Target, bacterial large ribosomal subunit protein bL9: MKVILAKNVANLGDIGAIKEVAEGFARNYLIPRGFAYMASENSVKQVEKIRLKYIEKKGRILQKAQALAQKISEMELNIARSAHDENKLFGSVGESEIAGALKEKGIELDRKQIELSTPIKELGIYEVKVKLHPEVTAALKVWVTPKE

Starting design, a 65-residue minibinder: SRRARIERRMRIFLADMREIQAKQEAVRNGPPSEDSDYVADYLEDLMALAKVFKGIVEGDMAALQ

The predicted pose of the binder on its target:
């Protein structure tokens, strides 16, 4: 029996999936609980039309994220800061400072997309991960240099 | 009875529809996150699918006449 899932069902599939299942399972469990609907030729065509549009949009968004990730991986971000003897900063460099420096380069990201476990407190070269998409993370090279 | 089962399925569908709408509103009004665009696309697909499911359930209700 063919059904269309109305919800994400563990070990069966996601909403909108068309599945062949045992008739008793569909009639006694899936359908009465609102987990699935009986598939018809018309309802299958309607669902596939919706999924095709979704797949195209998702692909375009993924491709844009991958292109941006490559651009970020090829760049070096320089942040000049005042430092003590022994290369310690008077303050720190956090997600906000990195996001601001990226914005000056024409790349606008939310500070939450920048993965920094602790603020940078010393001069040096750091690799900072940037989340661009659920499936795409870029490595950003950050140079924290003396301001003189 | 058949009527009672179909009426229960309509109530479940309406509750699910309200839940989807509430989640869409929460995404619109909440802070941006790494998943916000992905969640918005998912909820948009759910609303489009809900429209298909509405036609199925309304057809079943009409068949009770």

The site on bL9 ran along a helix bearing Ser43, Gln46, Val47, Ile50, Arg51, Tyr54, Lys57 and Ile61. It also included a largely nonpolar group of Ile4, Ala6, Ile15 and Tyr37, and the stretch from Lys131 to Pro134. All structures and binding changes here were computed, and none was checked by experiment. The starting design could not be placed on the target with confidence.

## Variant 1: Phe53Gln and Val57Gly

Making Phe53Gln and Val57Gly together in the binder's second helix reduced predicted binding relative to the start. Neither design had a reliable pose. Lost hydrophobic surface or glycine's poor helix propensity might have been responsible, but the mutations were not tested separately.

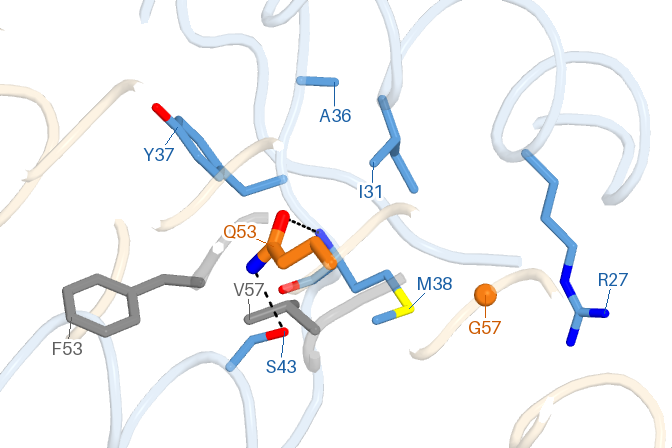
Phe53Gln and Val57Gly near target Ile31, Tyr37 and Ser43, with the old binder laid onto the new pose, old side chains in gray, new ones in orange and target residues in blue. Dashes in these pictures mark polar contacts in a single prediction; the text goes by what most predictions agree on, which may be fewer bonds.

## Variant 2: Pro32Lys and Phe53Leu

With Pro32Lys in the binder's loop and Phe53Leu in helix 2, predicted affinity fell below that of the start. The pair removed a rigid loop residue and an aromatic ring, but placement remained too uncertain for contacts to explain the drop.

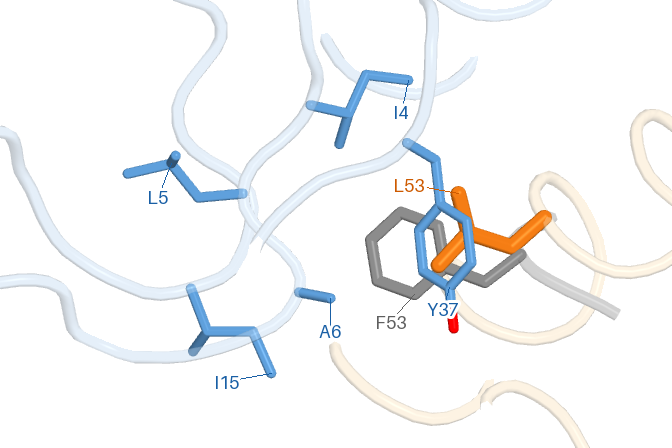
Phe53Leu with target Ile4, Ala6, Ile15 and Tyr37.

## Variant 3: Ile56Val

Ile56Val, in helix 2, also reduced predicted binding. Valine keeps the branching but is one carbon smaller, so lost nonpolar bulk was a possible cause, though there was no dependable pose to check this against.

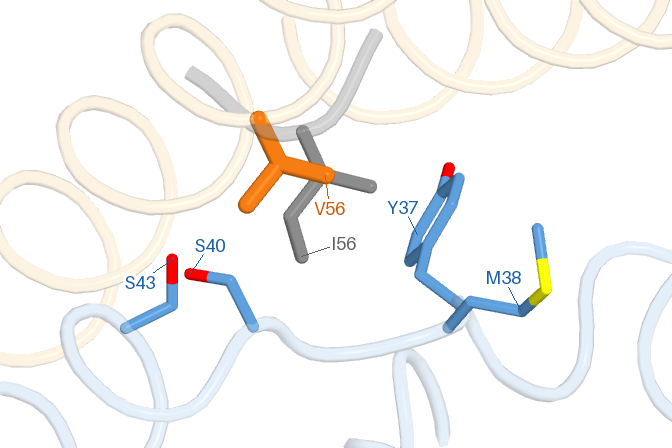
Ile56Val with target Tyr37, Met38 and Ser43.

## Variant 4: Asp41Gly

Asp41Gly left predicted binding essentially unchanged, and the start remained the best design so far. Trading this helix 2 carboxylate for a flexible glycine did not settle the binder's placement.

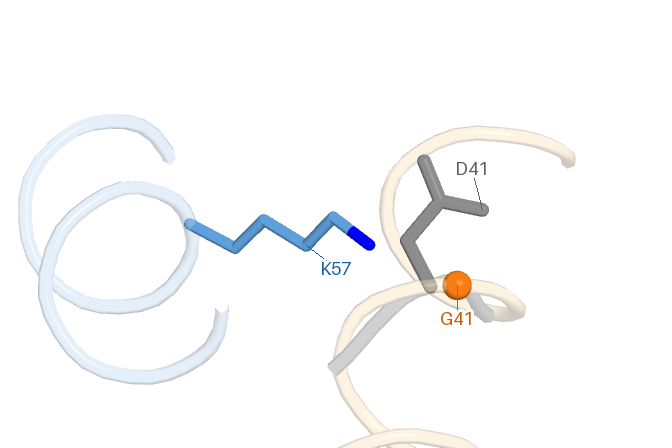
Asp41Gly near target Lys57, with the old binder superimposed on the new pose.

## Variant 5: Val52Leu

Val52Leu lowered predicted affinity. Leucine generally suits a helix better than valine, so its size or shape was the likelier problem at this helix 2 position, although no trustworthy contacts were available.

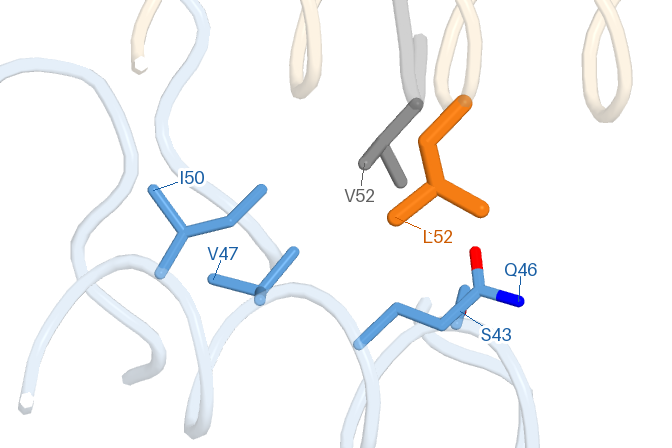
Val52Leu with target Ser43, Gln46, Val47 and Ile50.

## Variant 6: Pro31Val

The loop mutation Pro31Val reduced predicted binding, leaving the start in place. Proline may have usefully restrained the turn between the binder's helices, but the pose was uncertain both before and after.

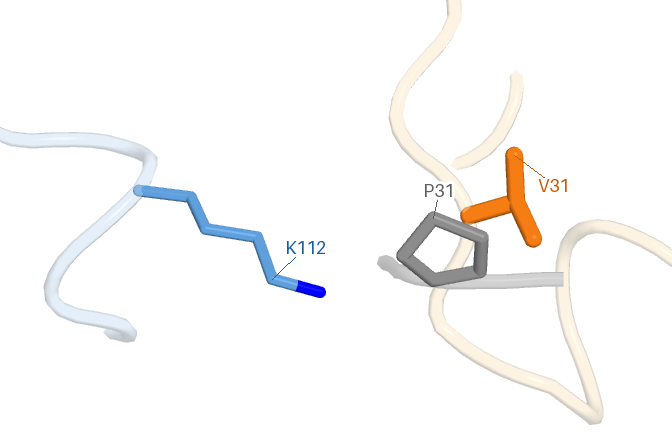
Pro31Val with target Lys112.

## Variant 7: Glu34Ser and Asp41Ala

When Glu34Ser and Asp41Ala were combined, predicted affinity rose sharply, and both were carried forward. The binder now took a well-defined position. Its loop residue Ser34 lay against target Gln113 and Leu132, while Ala41 in helix 2 met target Lys57.

Alanine favors a helix and can rest against the aliphatic part of a lysine, neither of which glycine had offered. Serine may also have fitted where the longer glutamate did not. Neither mutation was made alone, so the gain belonged to the pair.

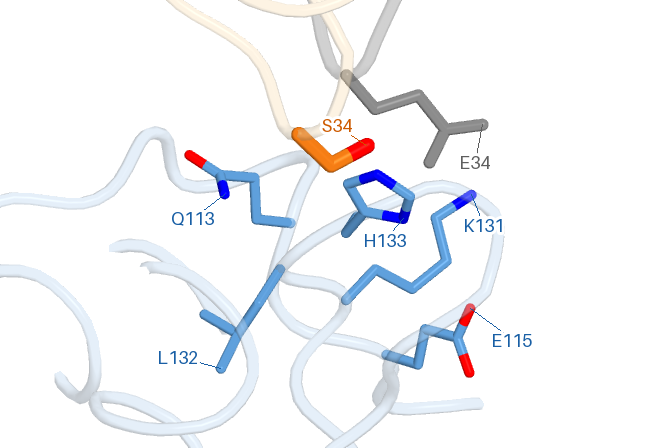
Glu34Ser with target Gln113, Glu115, Leu132 and His133.

## Variant 8: Leu49Ile and Val52Tyr

Adding Leu49Ile and Val52Tyr to that design greatly reduced predicted binding. In helix 2, Leu49 had nestled among target Ile15, Gly16, Val47 and Ile50, and Val52 had touched target Ser43 and Gln46. Afterward the binder could no longer be placed reliably. Altered branching at 49, a much larger ring at 52, or both could have spoiled the fit.

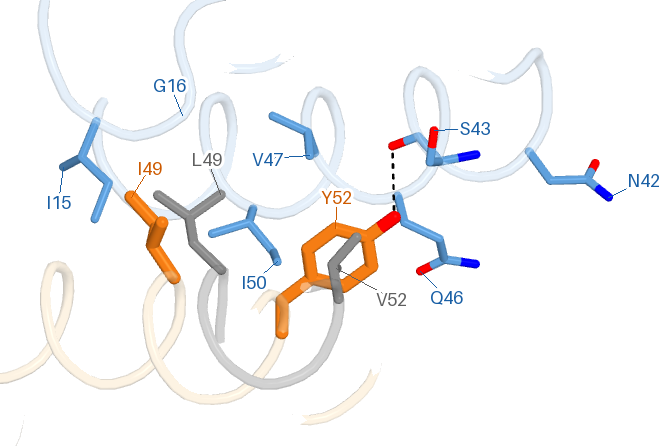
Leu49Ile and Val52Tyr with target Ile15, Ser43, Gln46, Val47 and Ile50.

## Variant 9: Tyr42Met

With Tyr42Met in helix 2, predicted affinity fell. The binder's tyrosine had leaned on target Tyr54, whereas methionine found no lasting partner. Binder Ile56 picked up a contact with target Ser43, but this apparently did not make up for the lost aromatic packing.

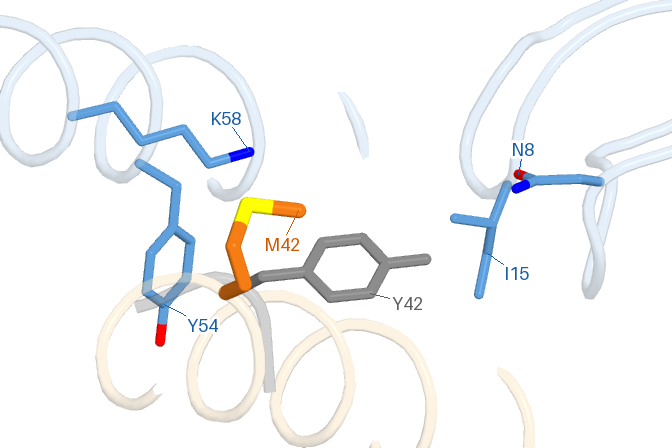
Tyr42Met with target Ile15, Tyr54 and Lys58.

## Variant 10: Ala41Phe

Ala41Phe caused a large fall in predicted affinity. Alanine had sat against target Lys57, and with phenylalanine there the pose became uncertain. The helices probably approached too closely at this point to admit a ring.

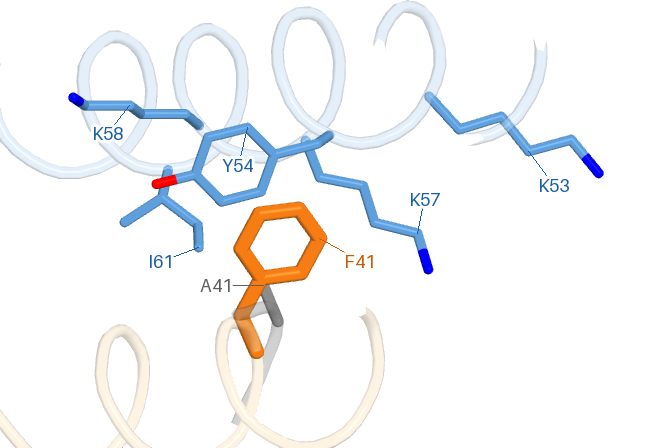
Ala41Phe with target Tyr54, Lys57 and Ile61.

## Variant 11: Tyr38Asp

Tyr38Asp improved predicted binding and joined Ser34 and Ala41 in the best design so far. Near the start of helix 2, the tyrosine had only grazed target Lys58, Ile61 and His133. Aspartate rested against His133 and hydrogen-bonded to it, suggesting that a short acceptor suited this histidine better than a loosely held ring. Binder Ser34 also gained contact with target His133, as did binder Ile56 with target Ser43.

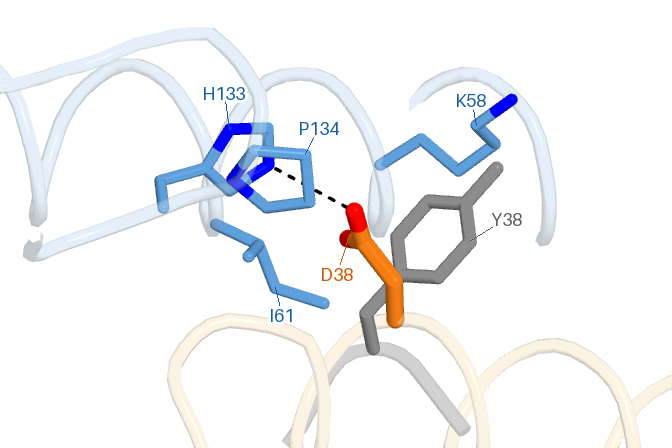
Tyr38Asp with target Lys58, Ile61, His133 and Pro134.

## Variant 12: Glu44Ser

After Glu44Ser, predicted binding was much reduced. The helix 2 glutamate had formed a salt bridge with target Lys57, while the short, neutral serine kept no consistent contact. Binder Asp38 also lost its packing against target His133, so the charge pair may have helped position that end of the helix.

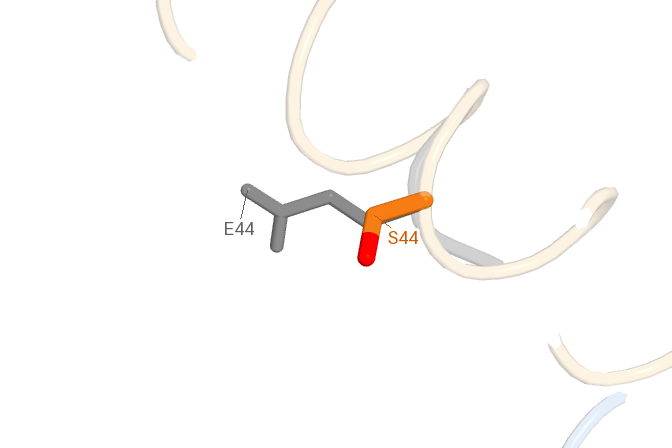
Glu44Ser, with the old binder overlaid on the new pose and no target residue near enough to draw.

## Variant 13: Ile56Leu

Ile56Leu sent predicted affinity steeply down. Toward the end of helix 2, isoleucine had fitted against target Tyr37 and Ser43, and the leucine variant had no dependable pose. The two residues are isomers, so shape seemed to matter beyond hydrophobicity. The earlier loss with valine suggested that isoleucine's full length counted too.

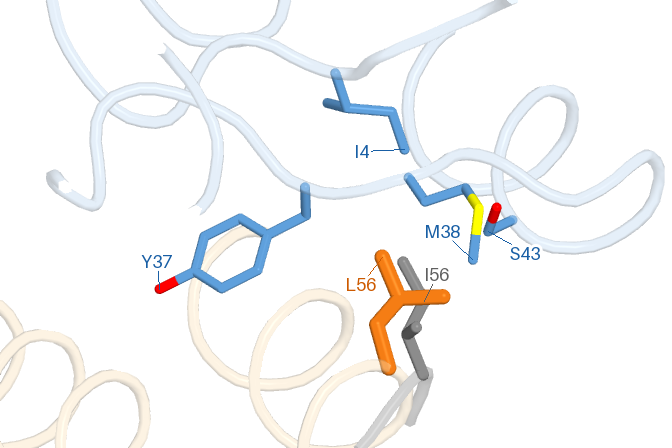
Ile56Leu with target Ile4, Tyr37 and Ser43.

## Variant 14: Val52Tyr

On its own, Val52Tyr greatly reduced predicted binding. Valine's contacts with target Ser43 and Gln46 gave way to an unresolved pose. Together with the leucine result, this pointed to limited room at position 52. Tyrosine could therefore have accounted for the loss in variant 8, leaving the effect of Leu49Ile unknown.

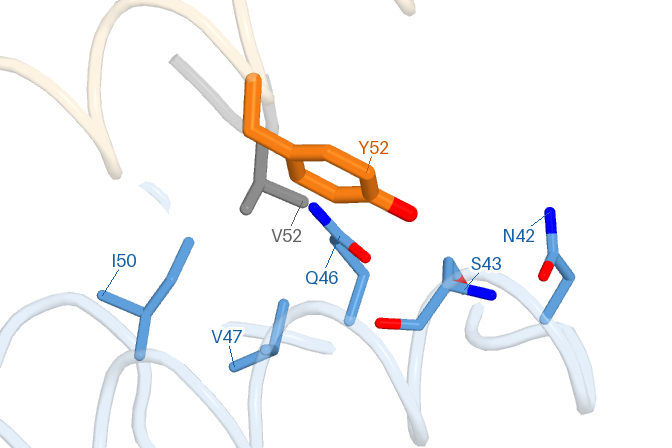
Val52Tyr with target Asn42, Ser43, Gln46 and Ile50.

## Variant 15: Asp45Phe

With Asp45Phe, predicted affinity rose, and the mutation was kept. Midway along helix 2, aspartate had touched only target Tyr54, whereas phenylalanine spread across Ile50, Arg51 and Tyr54. A ring plausibly suited their aliphatic and aromatic surfaces better than a carboxylate, which is costly to shield from water. Elsewhere, Arg8 in binder helix 1 gained a hydrogen bond to the backbone of target Pro32, and binder Ile56 lost contact with target Ser43.

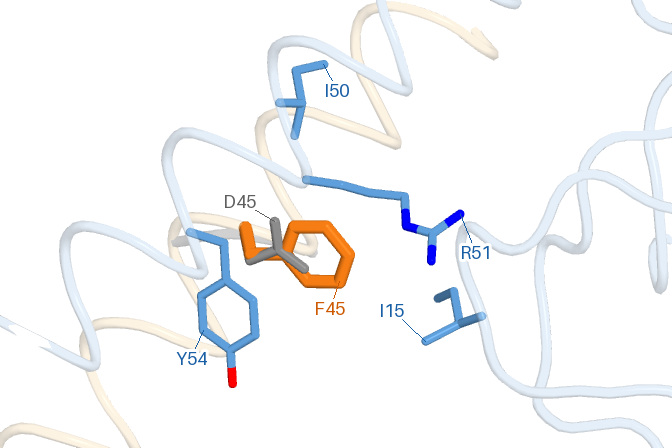
Asp45Phe with target Ile15, Ile50, Arg51 and Tyr54.

## Variant 16: Ser34Gln and Leu46Met

Ser34Gln with Leu46Met left predicted binding about the same, and neither was retained. In the loop, glutamine preserved serine's contacts with target Lys131 and His133 and also reached Pro134. In helix 2, methionine met target Ile15 just as leucine had. Both positions appeared tolerant, although opposing effects could have canceled.

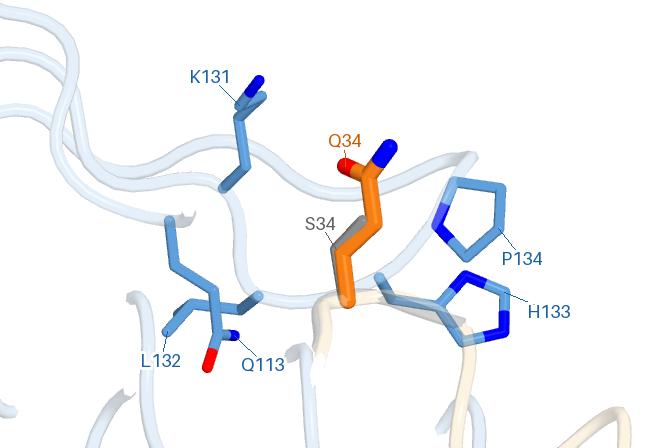
Ser34Gln with target Lys131, His133 and Pro134.

## Variant 17: Ser34Asp

For Ser34Asp, predicted binding was effectively unchanged, so serine stayed. Aspartate lay against the same target residues, Lys131 and His133, with no salt bridge to the lysine. A new contact between binder Pro32 and target Asp110 brought no evident benefit.

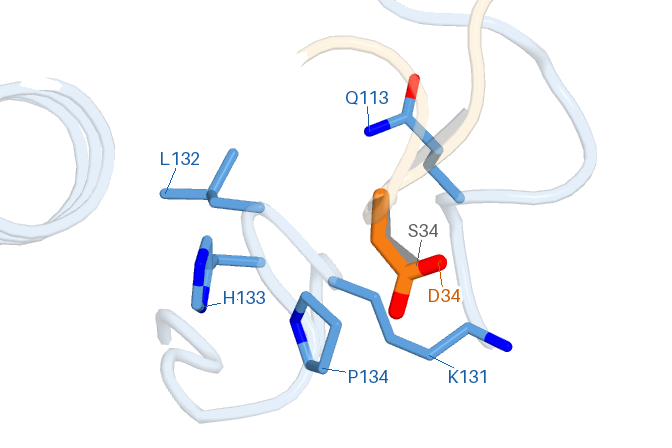
Ser34Asp with target Gln113, Lys131 and His133.

## The best design and what the predictions favor

The best design overall was variant 15, which carried Glu34Ser, Tyr38Asp, Asp41Ala and Asp45Phe. Its predicted binding was greatly improved over the start, and its interface was modeled with confidence.

Its sequence: SRRARIERRMRIFLADMREIQAKQEAVRNGPPSSDSDDVAAYLEFLMALAKVFKGIVEGDMAALQ

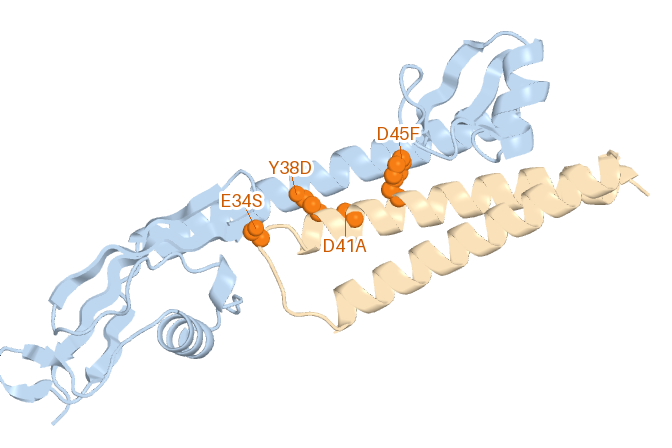
The whole final complex, with the target in pale blue, the binder in pale orange and side chains that differ from the start as orange spheres.

Against bL9, the predictions favored a binder helix with a closely fitted hydrophobic face. Aromatic side chains were preferred at binder positions 42 and 45, around target Tyr54. Binder Leu49 covered target Ile15, Val47 and Ile50, while Phe53, Ile56 and Val57 gathered around target Tyr37, although 49, 53 and 57 were only mutated in pairs. Size and shape mattered, with alanine favored at 41, valine at 52 and isoleucine at 56.

Beside that face, the predictions favored acidic residues with specific partners: binder Asp38 for target His133, and binder Glu44 for target Lys57. Helix 1 added contacts whose value was untested, from Arg8, Arg9 and Asp16 to target Pro32, Ile31 and Lys7, respectively. Binder loop position 34 accepted several polar side chains. The predictions argued against bulk at 41 or 52, even conservative swaps at 56, and giving up the binder's Pro31, its ring at 42 or its salt bridge at 44.